# Antibody variants against a Bacillus helix-turn-helix regulator

The site on this Bacillus helix-turn-helix transcriptional regulator mixes nonpolar, polar and charged side chains across helices and loops. An antibody Fv must cover the nonpolar surface without leaving buried polar groups unpaired. All structures and effects on binding described here came from a structure prediction model, and none was tested in a laboratory.

Target: MEEKSTSRLEDERRKKGLKLKDVAKDLGIVPQLLNAIEKNRRSVSSQLALKIANYYSKPVEYFFMATRFETRSSKNE

Starting design: VH: QVQLVQSGAEVRKPGASVTVSCKTSGYTFTTHNIVWVRQAPGQGLEWMGVINPEYDRKYFAQKFKGRVTLTRDTSTSTVFMELSSLRSDDTAIYYCARLYQPAFSNSPEESGSFWGQGTLVTVSS VL: DIVMTQSPLSLPVTPGEAASISCRSSQSLLLNDGINLLDWYLQKPGQSPQLLIYLASNRYTGVPHRFSGSGSGTEFTLKISRVEAEDVGVYYCMQRFGLYTFGQGTKVEIK

Predicted structure:
């Protein structure tokens, strides 16, 4: 059976009682984009990731995978 | 170069209020949160609250809810911490800080850790 | 609230000896990609706190290699391989998982 999976980002918004449309408006993005980010369907730019993290007073790493820990390709030539 | 410069030492009587300012420079003020931390004489560091200056969003340690007010003035790039109903055990050094943001490869201005010099607040009769 | 507990609270050391400071959190600070939201600070006498280690194990810019951090989940350690006179001060762990909480501090002194 599928267990419902939510992102830490969606969970934080819901815990704070905030509506998707209101947060998107504050961040200066369309609600479709915020929804896609919350559902892990789209990656986020570093600037937007920082804005979102600061909006909730959380470290960027709380919500987003850190790019500095990306696995290097085994093809180093 | 990022700097956080705090207002000078204050003396107050019990029951009064005090405001400490934290003027930032060397980065775009609205891009980072500012935390407030205090340290009573001979004691450890104690987090008080955080402000997001872009959206004026604030969170407080439970111990300080109702007594701490955080505000900002974007035109002067300054954060203000007001502590009300002062008691003698509020005597402490108060720090503002911008905490480290390590997640993305960025300049020191975007990622670095910076602390104010501290402001001594003395509460005595 | 996440409680951070340090031990020891006082640590007299002879210069050149190693020092080890423990920090325990009341709940896990581990993210699902292996990152721990735990930082270490040093406050030298009369100074503001300064960052030493971020995300449990990464040295901040300019921090000497004799400082290292380790641990995961609820247990973390800061080690100083050879203590120097300039390392005197109070060391704090701080969690960033649920807002912010500092440990009580560990005072490192030369004996």

Residues were numbered sequentially along each chain. Each candidate was built from and compared with the parent, the best design up to that point.

## 1. Heavy-chain 50, 55, 57 and 102

With heavy-chain valine 50 changed to threonine, tyrosine 55 to arginine, arginine 57 to isoleucine and proline 102 to tyrosine, the modelled interface deteriorated. In the parent, heavy-chain Tyr55 lay against target Asp26, Leu27 and Tyr55, while heavy-chain Arg57 hydrogen-bonded to that target tyrosine's backbone. The candidate could not be placed reliably, leaving the cause unresolved.

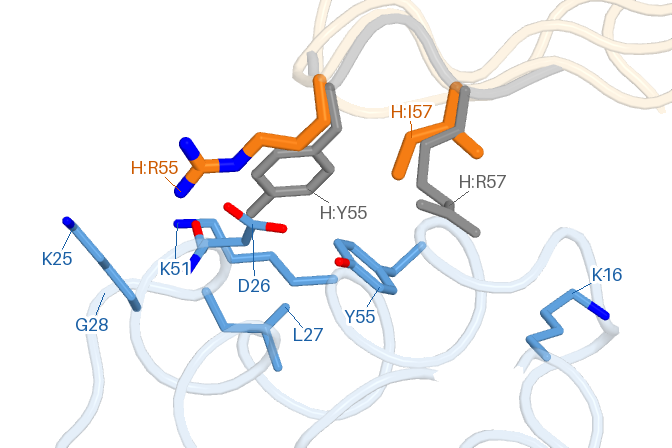
Heavy-chain tyrosine 55 to arginine and arginine 57 to isoleucine, overlaid on the parent's pose near target Asp26, Leu27 and Tyr55 (old side chains gray, new orange, target blue). Only one of the repeated predictions is pictured each time, with dashes for its possible hydrogen bonds; the text counts only contacts that most of the models share.

## 2. Heavy-chain 102; light-chain 33 and 35

Changing heavy-chain proline 102 to aspartate, light-chain aspartate 33 to isoleucine and light-chain isoleucine 35 to tyrosine gave a weaker expected binder. The replaced proline and isoleucine had both contacted target Glu61. A new carboxylate there might be repelled, but no dependable pose emerged to show it.

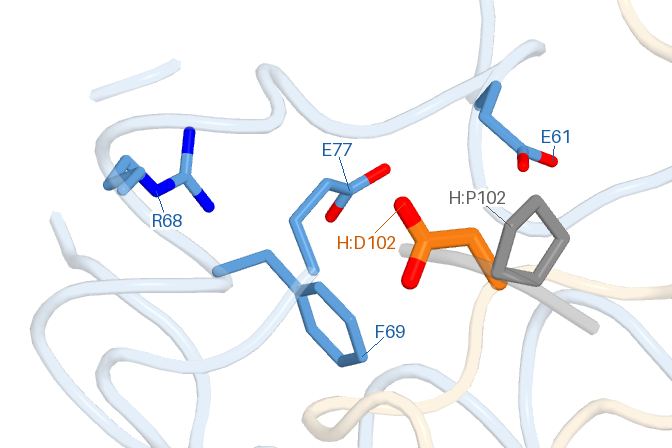
Heavy-chain proline 102 to aspartate, with target Glu61 and Arg68.

## 3. Heavy-chain 57

Heavy-chain arginine 57 to serine, on its own, made the modelled interface worse. Arginine had rested against target Tyr55 and hydrogen-bonded to its backbone. Serine was probably too short for either role, although its placement was uncertain.

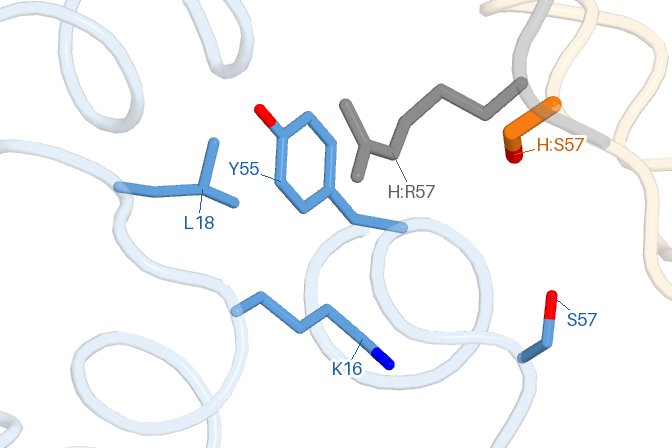
Heavy-chain arginine 57 to serine, with target Lys16 and Tyr55.

## 4. Heavy-chain 52, 59 and 104; light-chain 35

This candidate combined heavy-chain asparagine 52 to isoleucine, tyrosine 59 to tryptophan and phenylalanine 104 to aspartate with light-chain isoleucine 35 to arginine, and was expected to bind more weakly. Its pose was unresolved. Isoleucine could not reproduce the asparagine's hydrogen bond to the target Asn54 backbone, and aspartate seemed ill suited to the phenylalanine's place against target Ser46, Ala49 and Val60.

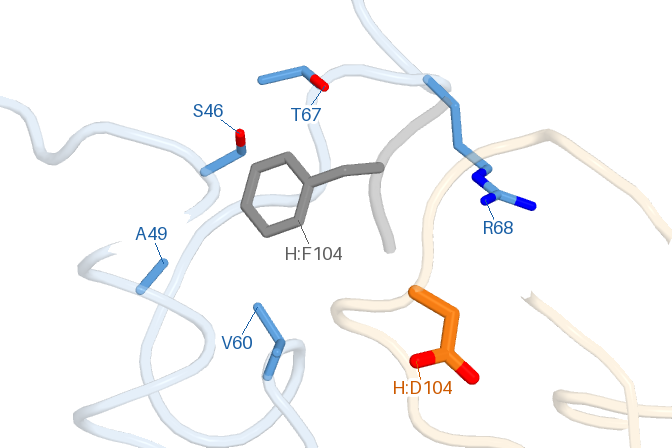
Heavy-chain phenylalanine 104 to aspartate, overlaid on the parent's pose near target Ser46, Ala49 and Val60.

## 5. Heavy-chain 57, 100, 103 and 104

The modelled interface deteriorated on changing heavy-chain arginine 57 to serine, tyrosine 100 to phenylalanine, alanine 103 to lysine and phenylalanine 104 to leucine. The alanine and phenylalanine had both met target Val60. No reliable pose was found, and the serine, already unfavorable alone, could have sufficed to explain the decline.

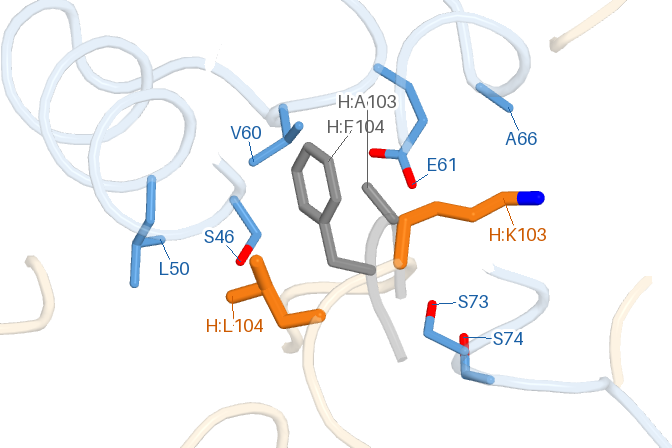
Heavy-chain phenylalanine 104 to leucine and alanine 103 to lysine, with target Ser46, Leu50 and Val60.

## 6. Heavy-chain 32, 101 and 103; light-chain 54

Heavy-chain histidine 32 to asparagine, glutamine 101 to threonine and alanine 103 to glutamine, together with light-chain tyrosine 54 to glutamate, weakened expected binding. Heavy-chain Gln101 had lain against target Leu50 and hydrogen-bonded to target Asn54. Threonine may have lacked that reach, but the new geometry was undetermined.

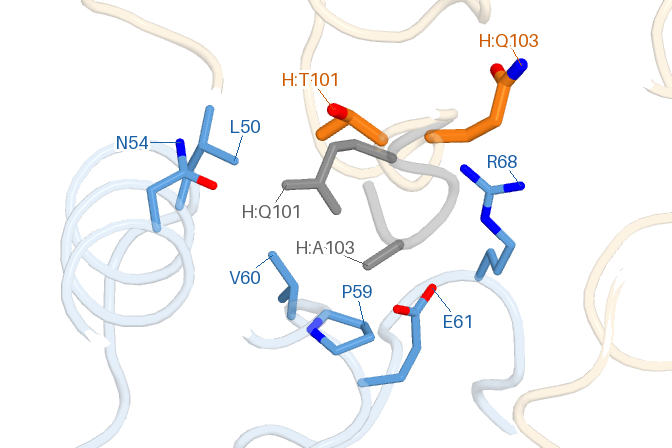
Heavy-chain alanine 103 to glutamine and glutamine 101 to threonine, overlaid on the parent's pose near target Leu50, Asn54 and Val60.

## 7. Heavy-chain 32 and 103; light-chain 36

Heavy-chain histidine 32 to asparagine and alanine 103 to glycine, with light-chain asparagine 36 to serine, left expected binding essentially unchanged. Only the alanine had made substantial contact, with target Val60. The pose was uncertain, so this was weak evidence of tolerance, and the parent was retained.

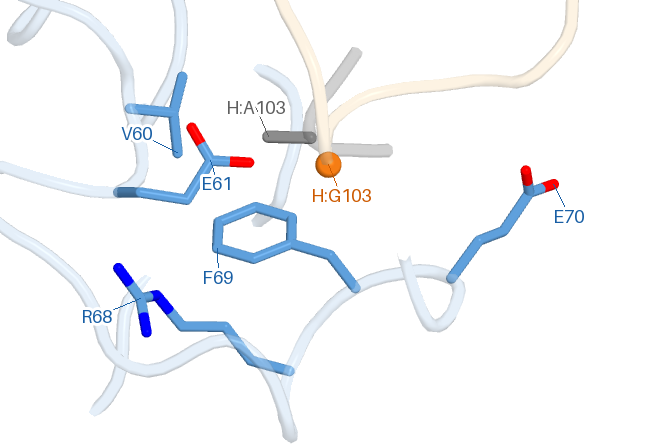
Heavy-chain alanine 103 to glycine, with target Val60 and Glu61.

## 8. Heavy-chain 50 and 102; light-chain 33

With heavy-chain valine 50 changed to threonine, heavy-chain proline 102 to alanine and light-chain aspartate 33 to asparagine, the modelled interface improved greatly. This candidate became the parent.

All three positions loosened their contacts, with target Ser57, Glu61 and Met65 respectively. Hydrogen bonds from the heavy-chain 102 backbone to target Arg68 and from heavy-chain Asn33 to target Ser57 disappeared. However, heavy-chain Gln101 gained packing on target Pro59 and a hydrogen bond to the target Lys58 backbone, and heavy-chain Tyr59 bonded to the target Tyr55 backbone. Removing proline may have let the loop settle, and removing a negative charge near target Glu61 may have helped, but neither change was isolated.

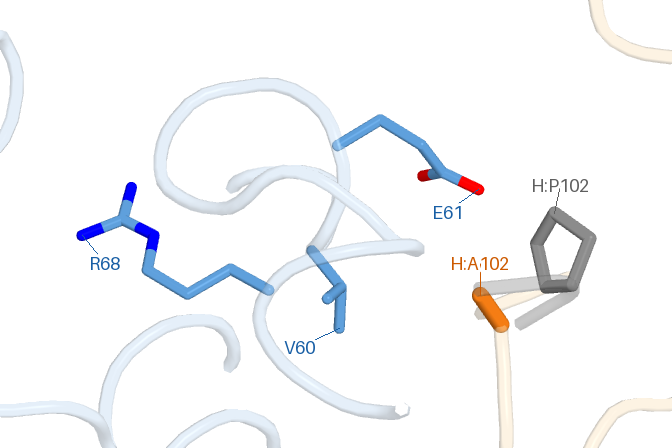
Heavy-chain proline 102 to alanine, with target Val60, Glu61 and Arg68.

## 9. Heavy-chain 50 and 54; light-chain 99 and 100

A much weaker binder was expected from heavy-chain threonine 50 to isoleucine and glutamate 54 to tyrosine, plus light-chain leucine 99 to methionine and tyrosine 100 to asparagine. The glutamate had formed a salt bridge with target Lys51, and the light-chain tyrosine a hydrogen bond with target Ser57. Losing the charge pair was a plausible cause, though no trustworthy pose was obtained.

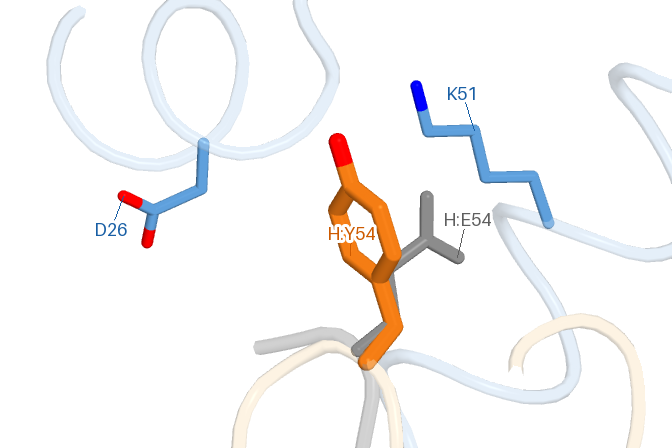
Heavy-chain glutamate 54 to tyrosine, with target Asp26 and Lys51.

## 10. Heavy-chain 52, 57 and 101; light-chain 35

The modelled interface deteriorated sharply with heavy-chain asparagine 52 to glutamine, arginine 57 to histidine, glutamine 101 to valine and light-chain isoleucine 35 to leucine. In the parent, heavy-chain Gln101 hydrogen-bonded to target Asn54 and the backbone of target Lys58 and Val60. Valine has no polar side-chain group, which probably contributed, but the candidate could not be positioned reliably.

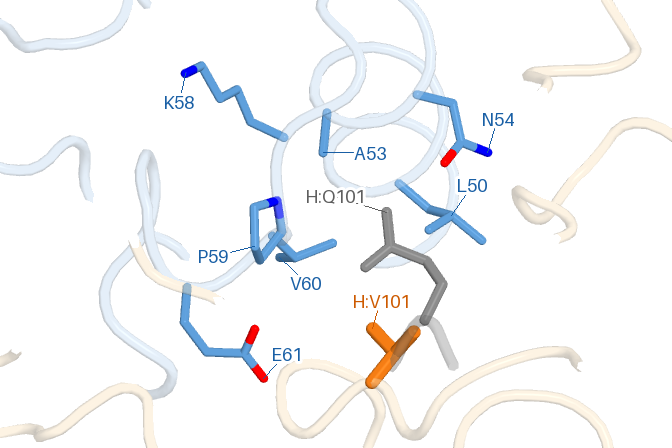
Heavy-chain glutamine 101 to valine, with target Asn54, Lys58 and Val60.

## 11. Light-chain 99

Light-chain leucine 99 to glycine was expected to give a stronger binder and was carried forward. Leucine had only grazed target Lys58, glycine made no persistent contact, and light-chain Tyr100 lost its hydrogen bond to target Ser57. The contacts did not explain the gain; greater loop freedom was one possibility.

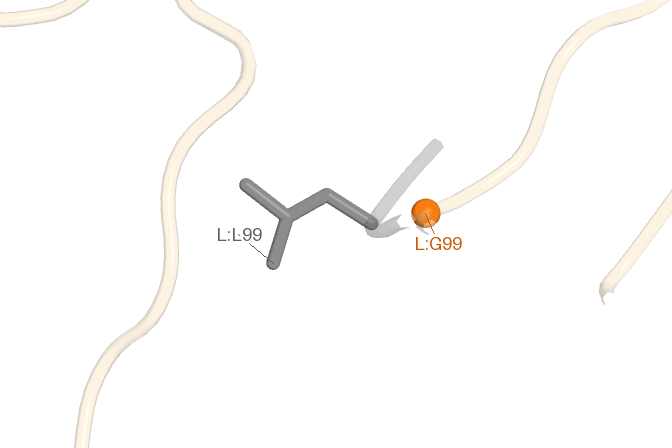
Light-chain leucine 99 to glycine, with no target residue near enough to be drawn.

## 12. Light-chain 97

After light-chain phenylalanine 97 was changed to aspartate, the modelled interface deteriorated. The backbone hydrogen bond to target Lys58 survived, but packing on target Tyr62 was lost, as was the contact of light-chain Leu31 with target Glu61. The aromatic ring therefore appeared to matter in its own right.

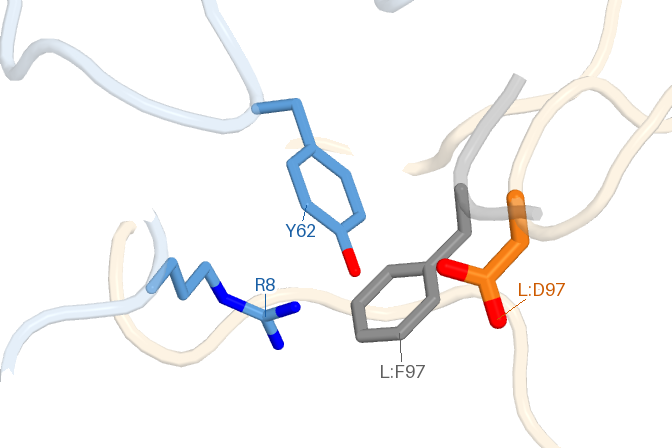
Light-chain phenylalanine 97 to aspartate, with target Arg8 and Tyr62.

## 13. Heavy-chain 104

Heavy-chain phenylalanine 104 to leucine made no appreciable difference to the modelled interface and was not adopted. Both side chains rested on target Ser46, suggesting that this contact did not need a ring.

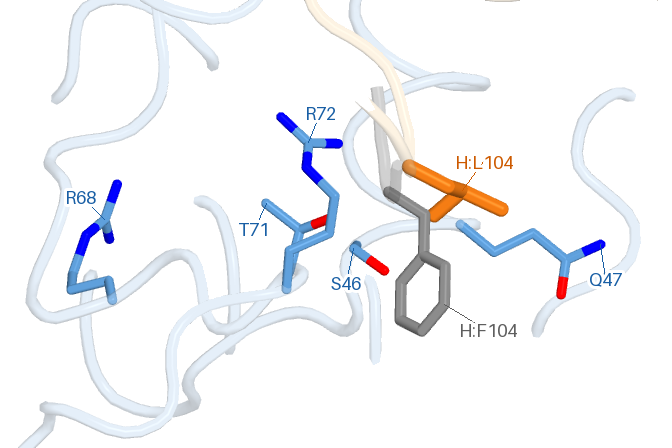
Heavy-chain phenylalanine 104 to leucine, with target Ser46 and Gln47.

## 14. Heavy-chain 33 and 55; light-chain 37

Combining heavy-chain asparagine 33 to aspartate and tyrosine 55 to phenylalanine with light-chain leucine 37 to proline produced a far weaker expected binder. The asparagine had hydrogen-bonded to the target Asn54 backbone, and the leucine had covered target Pro59 and Tyr62. Aspartate cannot normally donate such a bond and proline might distort the loop, but the pose was too uncertain to distinguish these explanations.

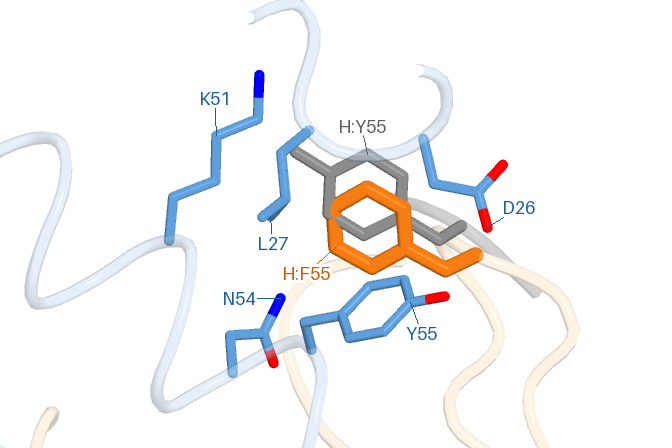
Heavy-chain tyrosine 55 to phenylalanine, with target Asp26, Leu27 and Tyr55.

## 15. Heavy-chain 31, 59 and 104; light-chain 98

Heavy-chain threonine 31 to aspartate, tyrosine 59 to phenylalanine and phenylalanine 104 to leucine, with light-chain glycine 98 to glutamine, improved the modelled interface. All were carried forward.

Heavy-chain Asp31 kept the backbone hydrogen bond to target Asn54. Heavy-chain Phe59 still lay against target Lys16, Tyr56 and Ser57. It lacked the hydroxyl that had bonded to the target Tyr55 backbone, but heavy-chain Arg57 regained its own bond there. The new leucine and glutamine made only marginal contact, and no single change could be credited.

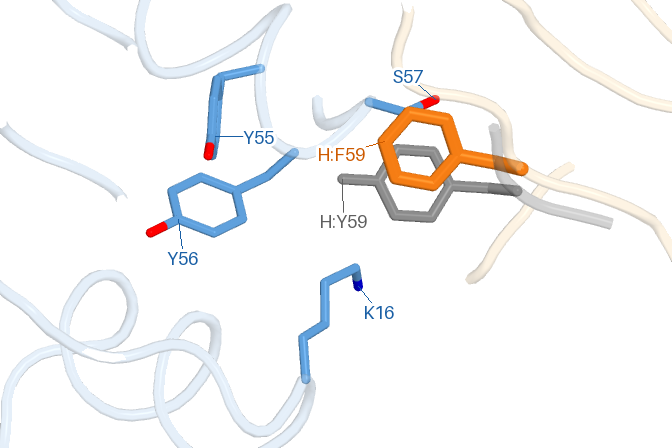
Heavy-chain tyrosine 59 to phenylalanine, with target Lys16, Tyr55, Tyr56 and Ser57.

## 16. Heavy-chain 102 and 104; light-chain 98 and 99

When heavy-chain alanine 102 was changed to proline and leucine 104 to phenylalanine, alongside light-chain glutamine 98 to aspartate and glycine 99 to leucine, the modelled interface deteriorated severely. This happened even though the aspartate formed a salt bridge with target Lys58 and the phenylalanine regained packing on target Ser46. Proline brushed target Glu61 but lost alanine's slight contacts with target Leu50 and Val60. Restoring proline and leucine, both removed in earlier improvements, may have constrained the loops.

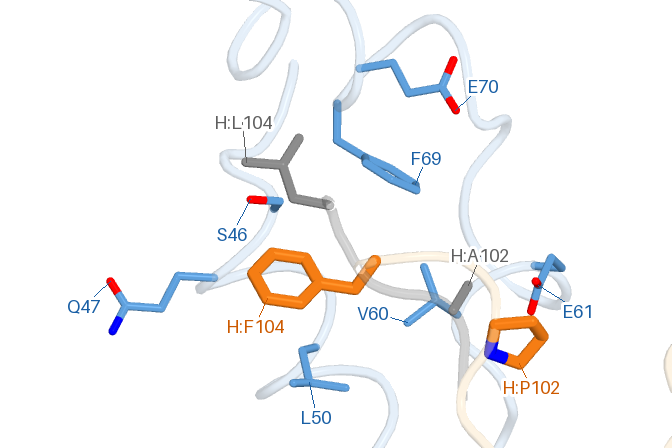
Heavy-chain leucine 104 to phenylalanine and alanine 102 to proline, with target Ser46, Leu50, Val60 and Glu61.

## 17. Light-chain 31

The candidate with light-chain leucine 31 changed to methionine was expected to be a weaker binder. Methionine kept contact with target Tyr62 but exchanged target Glu61 for Arg8. The compact, branched leucine probably fitted better than the longer, more flexible chain.

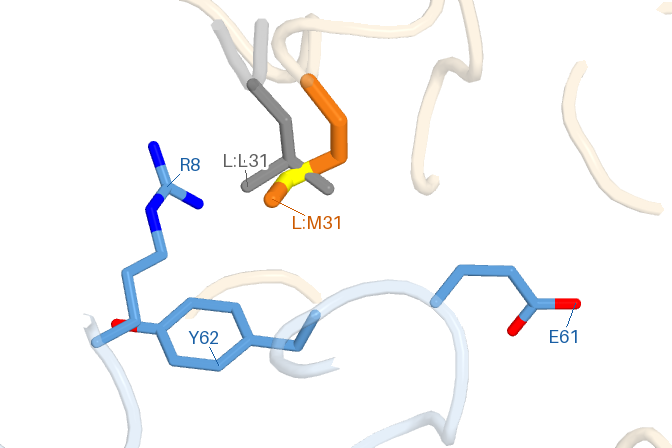
Light-chain leucine 31 to methionine, with target Arg8, Glu61 and Tyr62.

## The best design

Candidate 15, which included the changes from candidates 8 and 11, was best overall. Its interface was modelled with confidence, and it was expected to be a much stronger binder than the starting design.

Final design: VH: QVQLVQSGAEVRKPGASVTVSCKTSGYTFTDHNIVWVRQAPGQGLEWMGTINPEYDRKFFAQKFKGRVTLTRDTSTSTVFMELSSLRSDDTAIYYCARLYQAALSNSPEESGSFWGQGTLVTVSS VL: DIVMTQSPLSLPVTPGEAASISCRSSQSLLLNNGINLLDWYLQKPGQSPQLLIYLASNRYTGVPHRFSGSGSGTEFTLKISRVEAEDVGVYYCMQRFQGYTFGQGTKVEIK

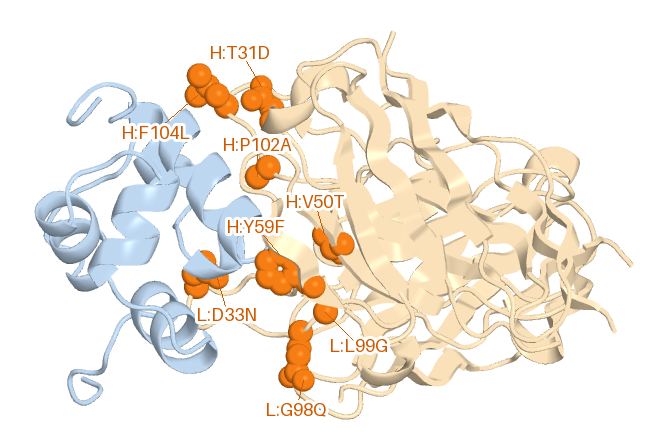
The final complex, with the target pale blue, the binder pale orange and side chains that differ from the start as orange spheres.

## What the predictions favored

The favored interface had a polar core around target Asn54, held by the heavy-chain Asp31 backbone and the amides of heavy-chain Asn33, Asn52 and Gln101. The glutamine also reached the target Lys58 and Val60 backbone. Nearby, heavy-chain Glu54 paired with target Lys51, and aromatic rings at heavy-chain 55 and 59 covered target Leu27, Tyr55 and Tyr56. These preferences rested on contacts and grouped changes.

Single changes gave firmer support for a long hydrogen-bond donor at heavy-chain 57, and for light-chain Leu31 and Phe97 against target Tyr62, a patch shared with light-chain Leu37. They also favored glycine over leucine at light-chain 99, while heavy-chain 104 accepted leucine or phenylalanine. Less certainly, alanine was preferred to proline at heavy-chain 102.

The predictions argued against shortening heavy-chain Arg57, removing hydrogen-bonding groups around target Asn54, or replacing the ring against target Tyr62 with a charge. They also cautioned against treating an added salt bridge as proof of a better design.